The target is the Abnormal cell migration protein 18-like fibronectin type I domain-containing protein from Tylenchomorpha, possibly a single domain of it: MESKIKTILTLITLFALIANIYGQGVCVHQGKEYRNGEEWTYRSFIMRCDVHHNYWQTKVVACVSLMGDRIPVGGQKSDRHGLWKCIQDPSGNTRLVQE

The starting binder is a nanobody (VHH): QVQLQESGGGLVQAGGSLRLSCAVSGSISSIYLMGWYRQAPGKQREFVASITSRGRTNYRDSVKGRFTISRDNAKNTVYLQMNSLKPEDTAVYYCNAVKLLGSDGLNQKAYWGQGTQVTVSS

This is the structural model for those sequences.
Amino acid sequence: MESKIKTILTLITLFALIANIYGQGVCVHQGKEYRNGEEWTYRSFIMRCDVHHNYWQTKVVACVSLMGDRIPVGGQKSDRHGLWKCIQDPSGNTRLVQE
Amino acid sequence: QVQLQESGGGLVQAGGSLRLSCAVSGSISSIYLMGWYRQAPGKQREFVASITSRGRTNYRDSVKGRFTISRDNAKNTVYLQMNSLKPEDTAVYYCNAVKLLGSDGLNQKAYWGQGTQVTVSS
């Protein structure tokens, strides 16, 4: 049991080192670094980091309703407060709206 | 697309100076932030300096007072004046431009240049 634990910890440390070496392309949002594909909540939105060879992008992928529901951009969901839509307008702004 | 081309790197003795340039082209109308990052061998890329479209600057603490970022809007070019260079400043320096989609600041796209090598010998 102790030997398996040491082996697991060694593998975790090696993966962390490898990820650090290959994780040069990160997104930066509010002073925090995020890895490719990582999601986080910022205000009433779920953000995602997309890393490419020569750029990175942070974007809104969903709104979060008052009930805590994830509503993808372009999607909608009804709850006891009404119908909620997650809208990205032509200017690129993202909003959660009630109808 | 935004394209970035760095220049001005090279080999310099400790205590010397270099001026890096970053020429920006392409769809530049919504770029609000330009900056410099650097990466030494075996290390993660780190922030060096940034400048907003309105001219507000920010610096990594270890370069404050030695490095100055500036921009020439007519030439769409950002500069990094590096004075009092130290061996620990040795790195590939990358220009970075951040473009906003919309006015809410939520959707951002940040582009990198190809990099320019700075080597400071003791």

Residues are numbered sequentially along each chain, without an antibody numbering scheme. Nothing here has been tested at the bench: all structures and changes in binding are computed.

The site centers on the target strand running from W56 to V60, together with nearby Y42 and F45 and the stretch from S91 to T94. The binder's CDR3 lies along that strand, its Q108 and A110 making main-chain hydrogen bonds with the target's T58 and W56. The binder's N107 rests against target K59 and hydrogen-bonds to the backbone of V60 and G92, while its S103 bonds to target N93. Every substitution below is made in the binder's CDR3, and each variant is compared with the running best, initially the starting design.

The first variant combines L106F and K109G, and the modelled interaction gets weaker. The binder's L106 sits against a hydrophobic patch formed by the target's Y42, F45 and V60, and its K109 lies over target Y55 and Q57. Phenylalanine may be too bulky for the patch, while glycine removes a side chain and loosens the backbone. The variant cannot be placed reliably on the target, and either substitution could be responsible.

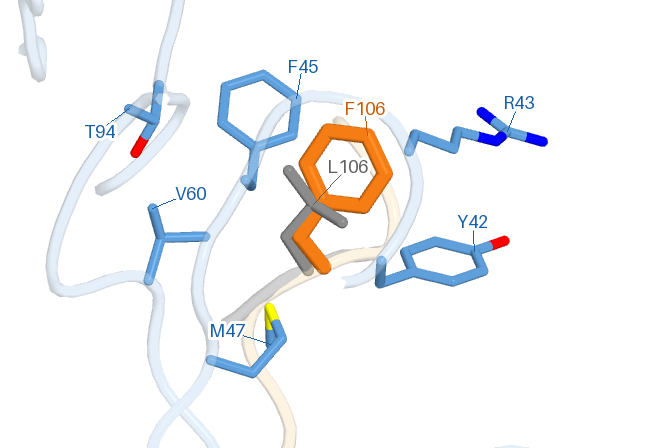
L106F is shown near target Y42, F45 and V60, with the old side chain in gray, the new one in orange and the target's residues in blue. Dashes in these pictures mark polar contacts in a single prediction; some don't hold up in repeat predictions, and the text doesn't count them.

With A110Q, the modelled interaction stays about the same. The binder's A110 touches the target's W56 and pairs with its backbone. Glutamine could keep that main-chain bond, but its placement is too uncertain to tell what the longer side chain does. The starting design remains the running best.

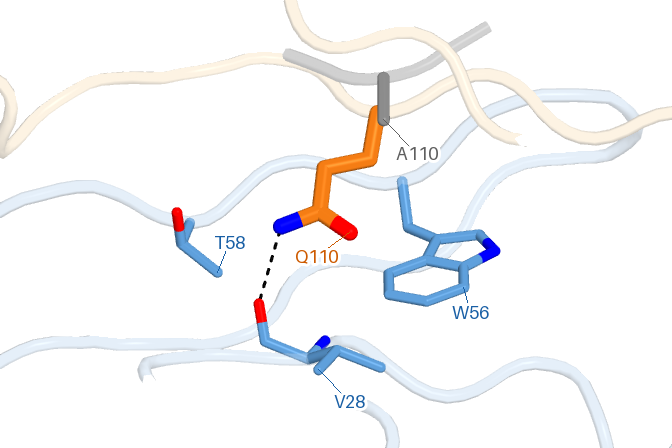
A110Q is shown with target V28, W56 and T58.

Pairing D104N with K109P weakens the modelled interaction. The binder's D104 leans on target N93, bonds to it through its main chain, and also hydrogen-bonds to the backbone of T94. Asparagine keeps the shape but drops the charge, and proline at 109 could distort the paired strand. With no dependable structure, the two effects cannot be separated.

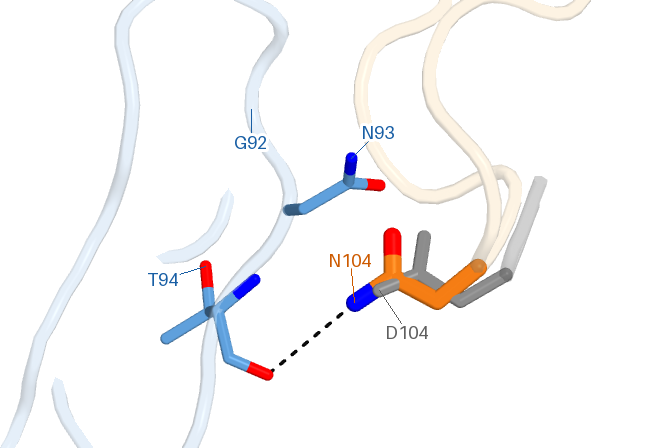
D104N is shown with target G92, N93 and T94.

Q108N and Y111V together also give a weaker modelled interaction. The binder's Q108 pairs with the backbone of target T58, and its Y111 lies against target Y55. Valine offers much less surface than an aromatic ring, and asparagine is less at home in a strand than glutamine. Both explanations are tentative, since the binding geometry is unresolved.

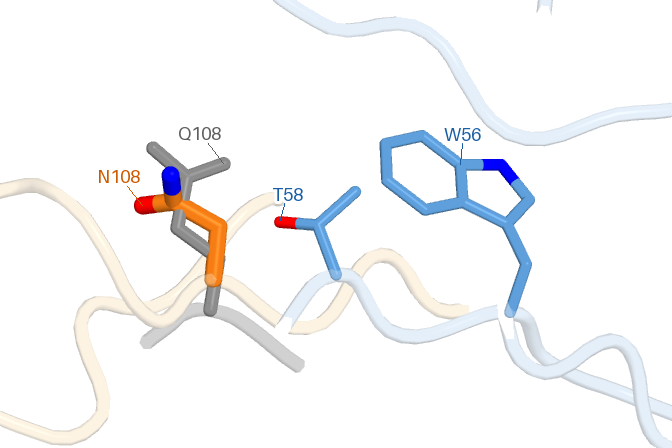
Q108N is shown with target W56 and T58.

After L101H, the modelled interaction is weaker. The binder's L101 only grazes the target's Q57, S91 and G92, and the histidine variant has no trustworthy placement. Such faint contacts do not explain the loss, though leucine might help shape the loop.

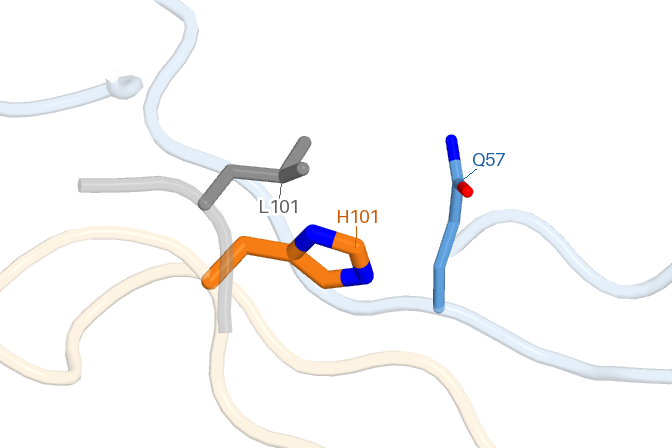
L101H is shown beside target Q57.

The next variant carries G102S and K109N, and the modelled interaction gets stronger. The binder's G102 had a main-chain bond to target S91. Now S102 nestles against target G92, and neighboring S103 takes over the bond to S91. At 109, asparagine keeps lysine's contacts with target Y55 and Q57 and adds a hydrogen bond to Q57, as one amide readily does with another.

The gain comes although binder D104 loses its bond to target T94 and binder W112 no longer rests on target N54. This variant alone cannot divide the credit between its substitutions, and both go forward in the new running best.

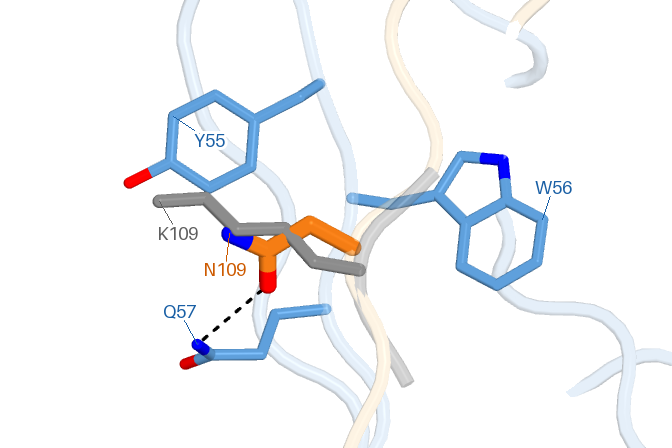
K109N is shown with target Y55, W56 and Q57.

D104S makes the modelled interaction weaker. In the running best, the binder's D104 still lies against target N93 and bonds to it through the main chain. Serine could in principle make the same bond, so aspartate's side chain probably contributes through its fit or by steadying the turn. No reliable structure is available to confirm this.

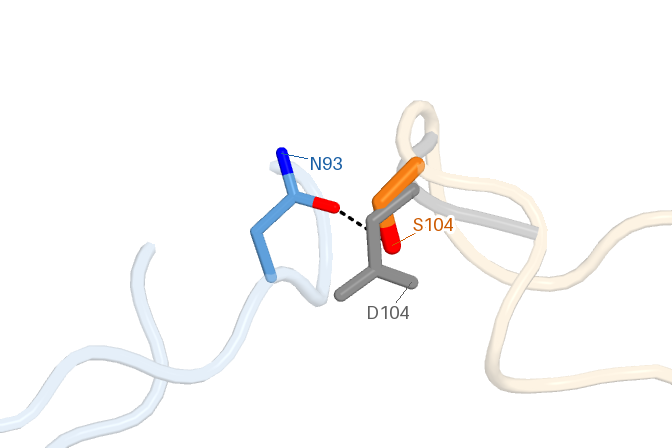
D104S is shown beside target N93.

When D104W and L106G are made together, the modelled interaction becomes much weaker. A large indole replaces the small acid beside target N93, and glycine removes the side chain that covered target Y42, F45 and V60. Crowding at one position and an uncovered patch at the other are both plausible, but the variant settles into no clear arrangement.

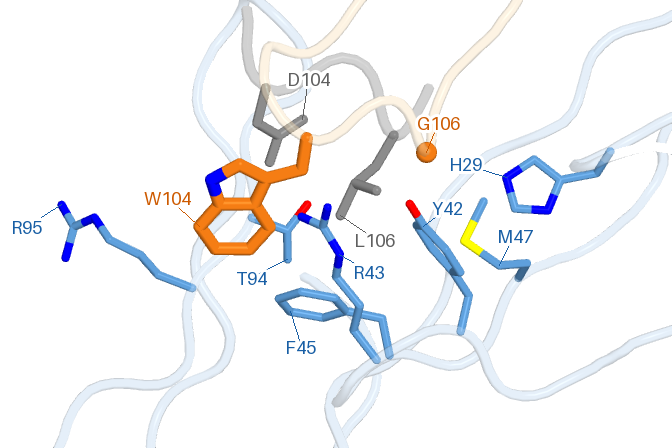
L106G and D104W are shown with target residues including Y42, F45, M47 and T94.

A110I strengthens the modelled interaction. Isoleucine keeps alanine's contact and main-chain bond with target W56, and its larger hydrophobic side chain also reaches target C27. The adjacent framework adjusts: binder W112 gives up its backbone bond to target N54 to lie against V26 and bond to that residue's backbone, and binder R45 bonds to the backbone of target Q24. Binder N109 loses its close fit against target Q57 but keeps the hydrogen bond.

The longer side chain seems to bring a further stretch of the target into the interface. I110 joins S102 and N109 in the running best.

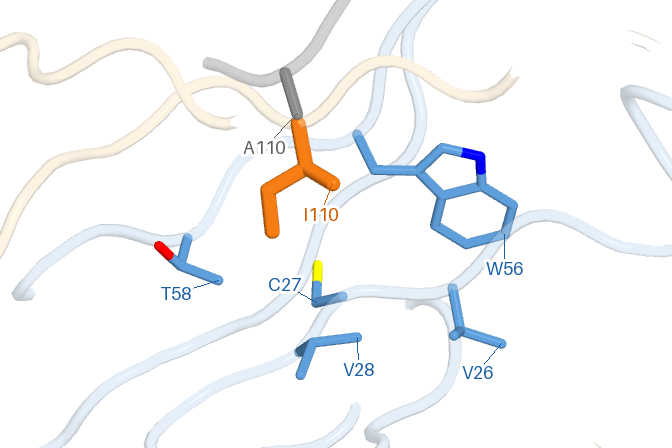
A110I is shown with target V26, C27, V28, W56 and T58.

Combining L106E with Q108M leaves the modelled interaction much weaker. Glutamate would put a charge into the target's Y42, F45 and V60 patch, where shedding its water is costly. Methionine could keep the binder's main-chain bond to target T58 but lacks glutamine's polar tip. The charge is a natural suspect, although the placement is uncertain and neither substitution is isolated.

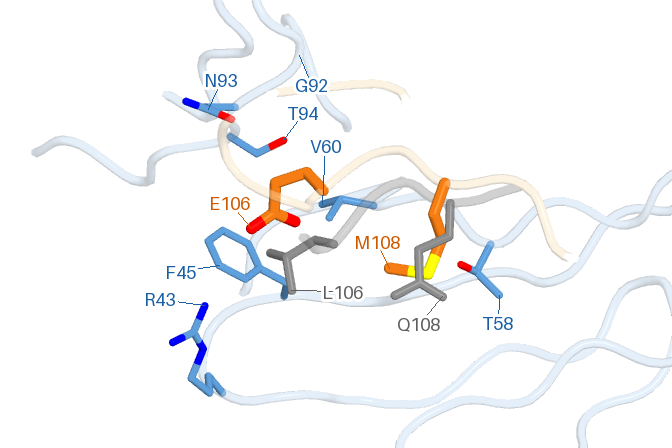
L106E and Q108M are shown near target F45, T58 and V60, with the variant laid onto the earlier design's pose.

For N109Q with Y111R, the modelled interaction is again much weaker. The binder's Q109 touches target Y55 and Q57 but loses the hydrogen bond to Q57, perhaps because the extra methylene misplaces its amide. R111 still meets target Y55, without tyrosine's ring. The binder also shifts, and its R45, I110 and W112 lose their respective links to target Q24, C27 and the V26 backbone. Either substitution could drive that movement.

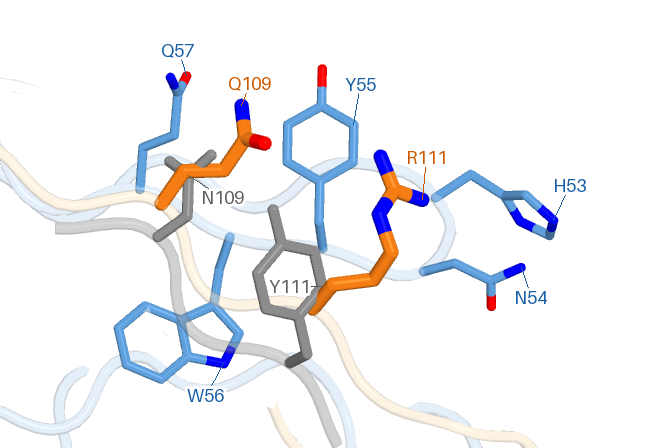
N109Q and Y111R are shown with target N54, Y55, W56 and Q57.

Q108S alone greatly weakens the modelled interaction and leaves the binder's position in doubt. The binder's Q108 contributes a main-chain bond to target T58, which serine could also make, so the contacts do not account for the result. Glutamine may help hold this part of CDR3 in shape, a reading that also fits the asparagine and methionine variants.

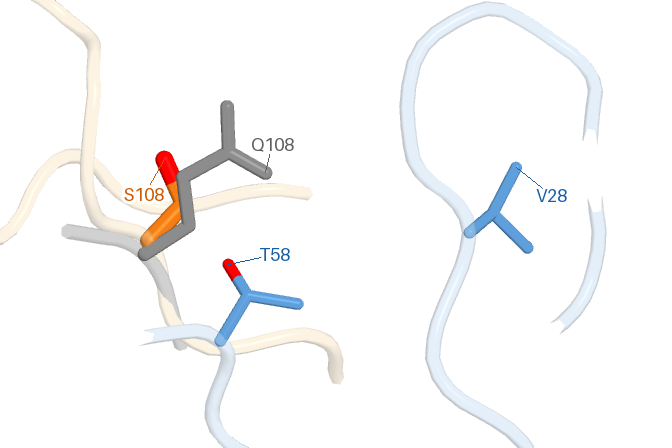
Q108S is shown near target V28 and T58, with the variant laid onto the earlier design's pose.

S102G restores the original glycine, and the modelled interaction gets much weaker. Where serine fitted against target G92, glycine only brushes S91, G92 and N93. The binder shifts and its Q39 finds a hydrogen bond to target Q24, but the R45 bond to Q24, the I110 contact with C27 and the W112 bond to V26 all disappear. This single substitution shows that S102 matters in this background, possibly because it restrains the loop.

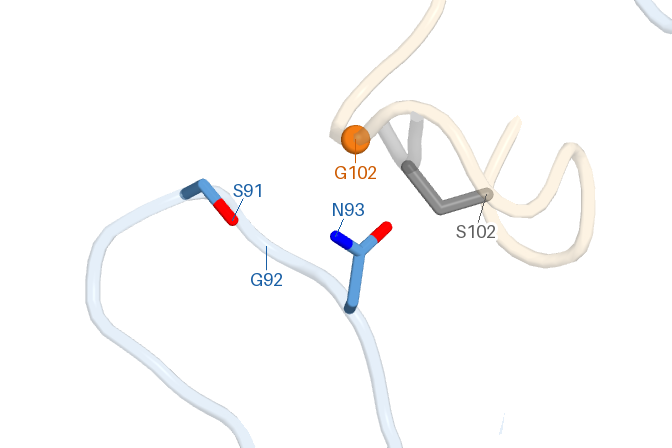
S102G is shown with target S91, G92 and N93, with the old binder laid onto the new pose.

Y111D produces a much weaker modelled interaction. Aspartate still touches target Y55, but binder N109 no longer does. Binder W112 regains its backbone bond to target N54, while binder R45 and I110 lose hold of target Q24 and C27. Together with the valine and arginine variants, this suggests that a broad aromatic ring against Y55 helps seat the neighboring residues.

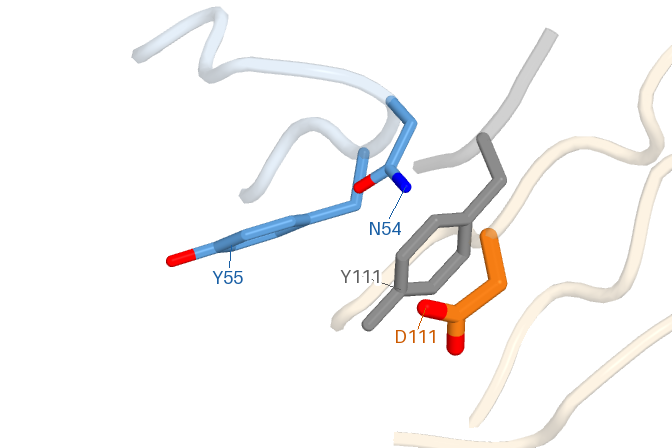
Y111D is shown with target N54 and Y55.

With I110Q, the modelled interaction grows stronger. Glutamine keeps the contact and main-chain bond with target W56, and trades isoleucine's contact with C27 for a hydrogen bond to the backbone of target V28. Binder W112 no longer lies snugly against target V26. An amide on a long side chain apparently suits this exposed backbone better than hydrocarbon does, and the variant becomes the running best.

Glutamine here made little difference in the starting design. Its benefit therefore appears to depend on S102, N109 or both.

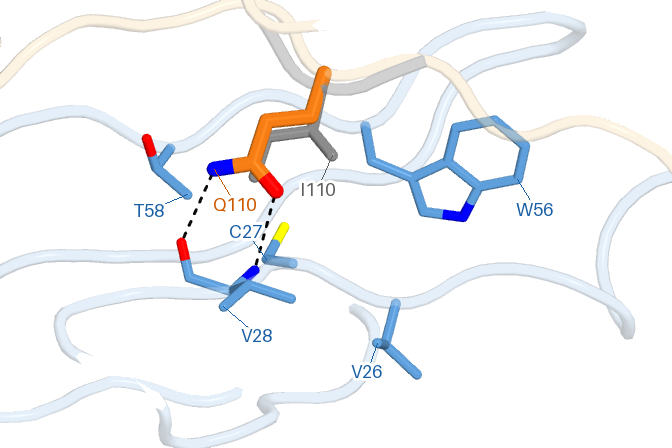
I110Q is shown with target V26, C27, V28, W56 and T58.

L106G on its own makes the modelled interaction much weaker. Leucine covered target Y42, F45 and V60, whereas glycine merely skims M47, T58, K59 and V60. Binder S103 loses its bond to target S91, and binder N109 its bond to Q57. New contacts from binder Y37, S102 and D104 to target V28, N93 and T94, respectively, do not compensate. Leucine thus appears to anchor the loop in the hydrophobic patch.

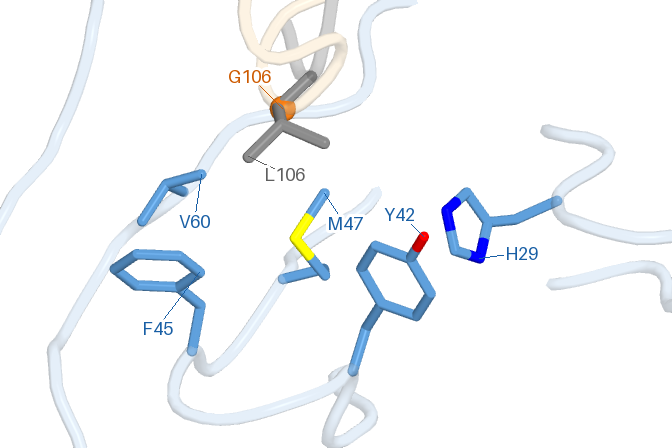
L106G is shown with target Y42, F45, M47 and V60.

The best design overall is the one produced by I110Q. It differs from the start by G102S, K109N and A110Q, and its modelled interaction is much stronger, with a confidently predicted interface.

Its sequence is: QVQLQESGGGLVQAGGSLRLSCAVSGSISSIYLMGWYRQAPGKQREFVASITSRGRTNYRDSVKGRFTISRDNAKNTVYLQMNSLKPEDTAVYYCNAVKLLSSDGLNQNQYWGQGTQVTVSS

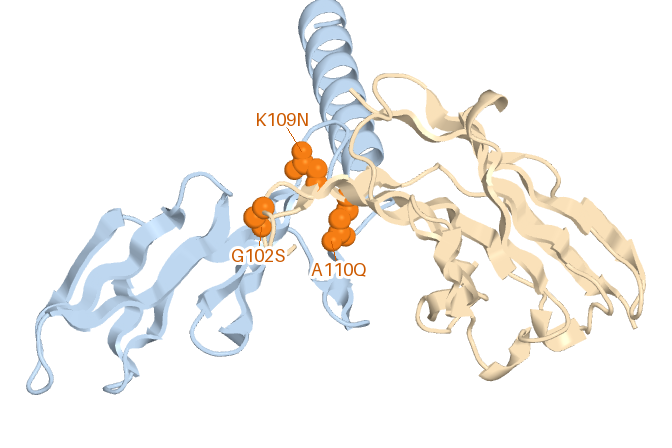
The whole final complex is shown with the target in pale blue, the binder in pale orange and the side chains that differ from the start as orange spheres.

The predictions favor a binder whose CDR3 pairs with the target's backbone at W56 and T58 and is held on both sides of that pairing. On one side, they favor leucine at 106 against target Y42, F45 and V60, serine at 102 against G92, and aspartate at 104 beside N93. Along the strand they favor glutamine at 108, a short amide at 109 that bonds to target Q57, glutamine at 110 reaching the V28 backbone, and tyrosine at 111 against Y55. The binder's S103, N107, R45 and W112 add hydrogen bonds around this core, though none of them is varied.

The clearest predicted costs come from glycine at 102 or 106, serine at 108 and aspartate at 111, with smaller ones from serine at 104 and histidine at 101. Charge or aromatic bulk at 106, and glycine, proline or a longer amide at 109, also look best avoided, although these appear only alongside other substitutions.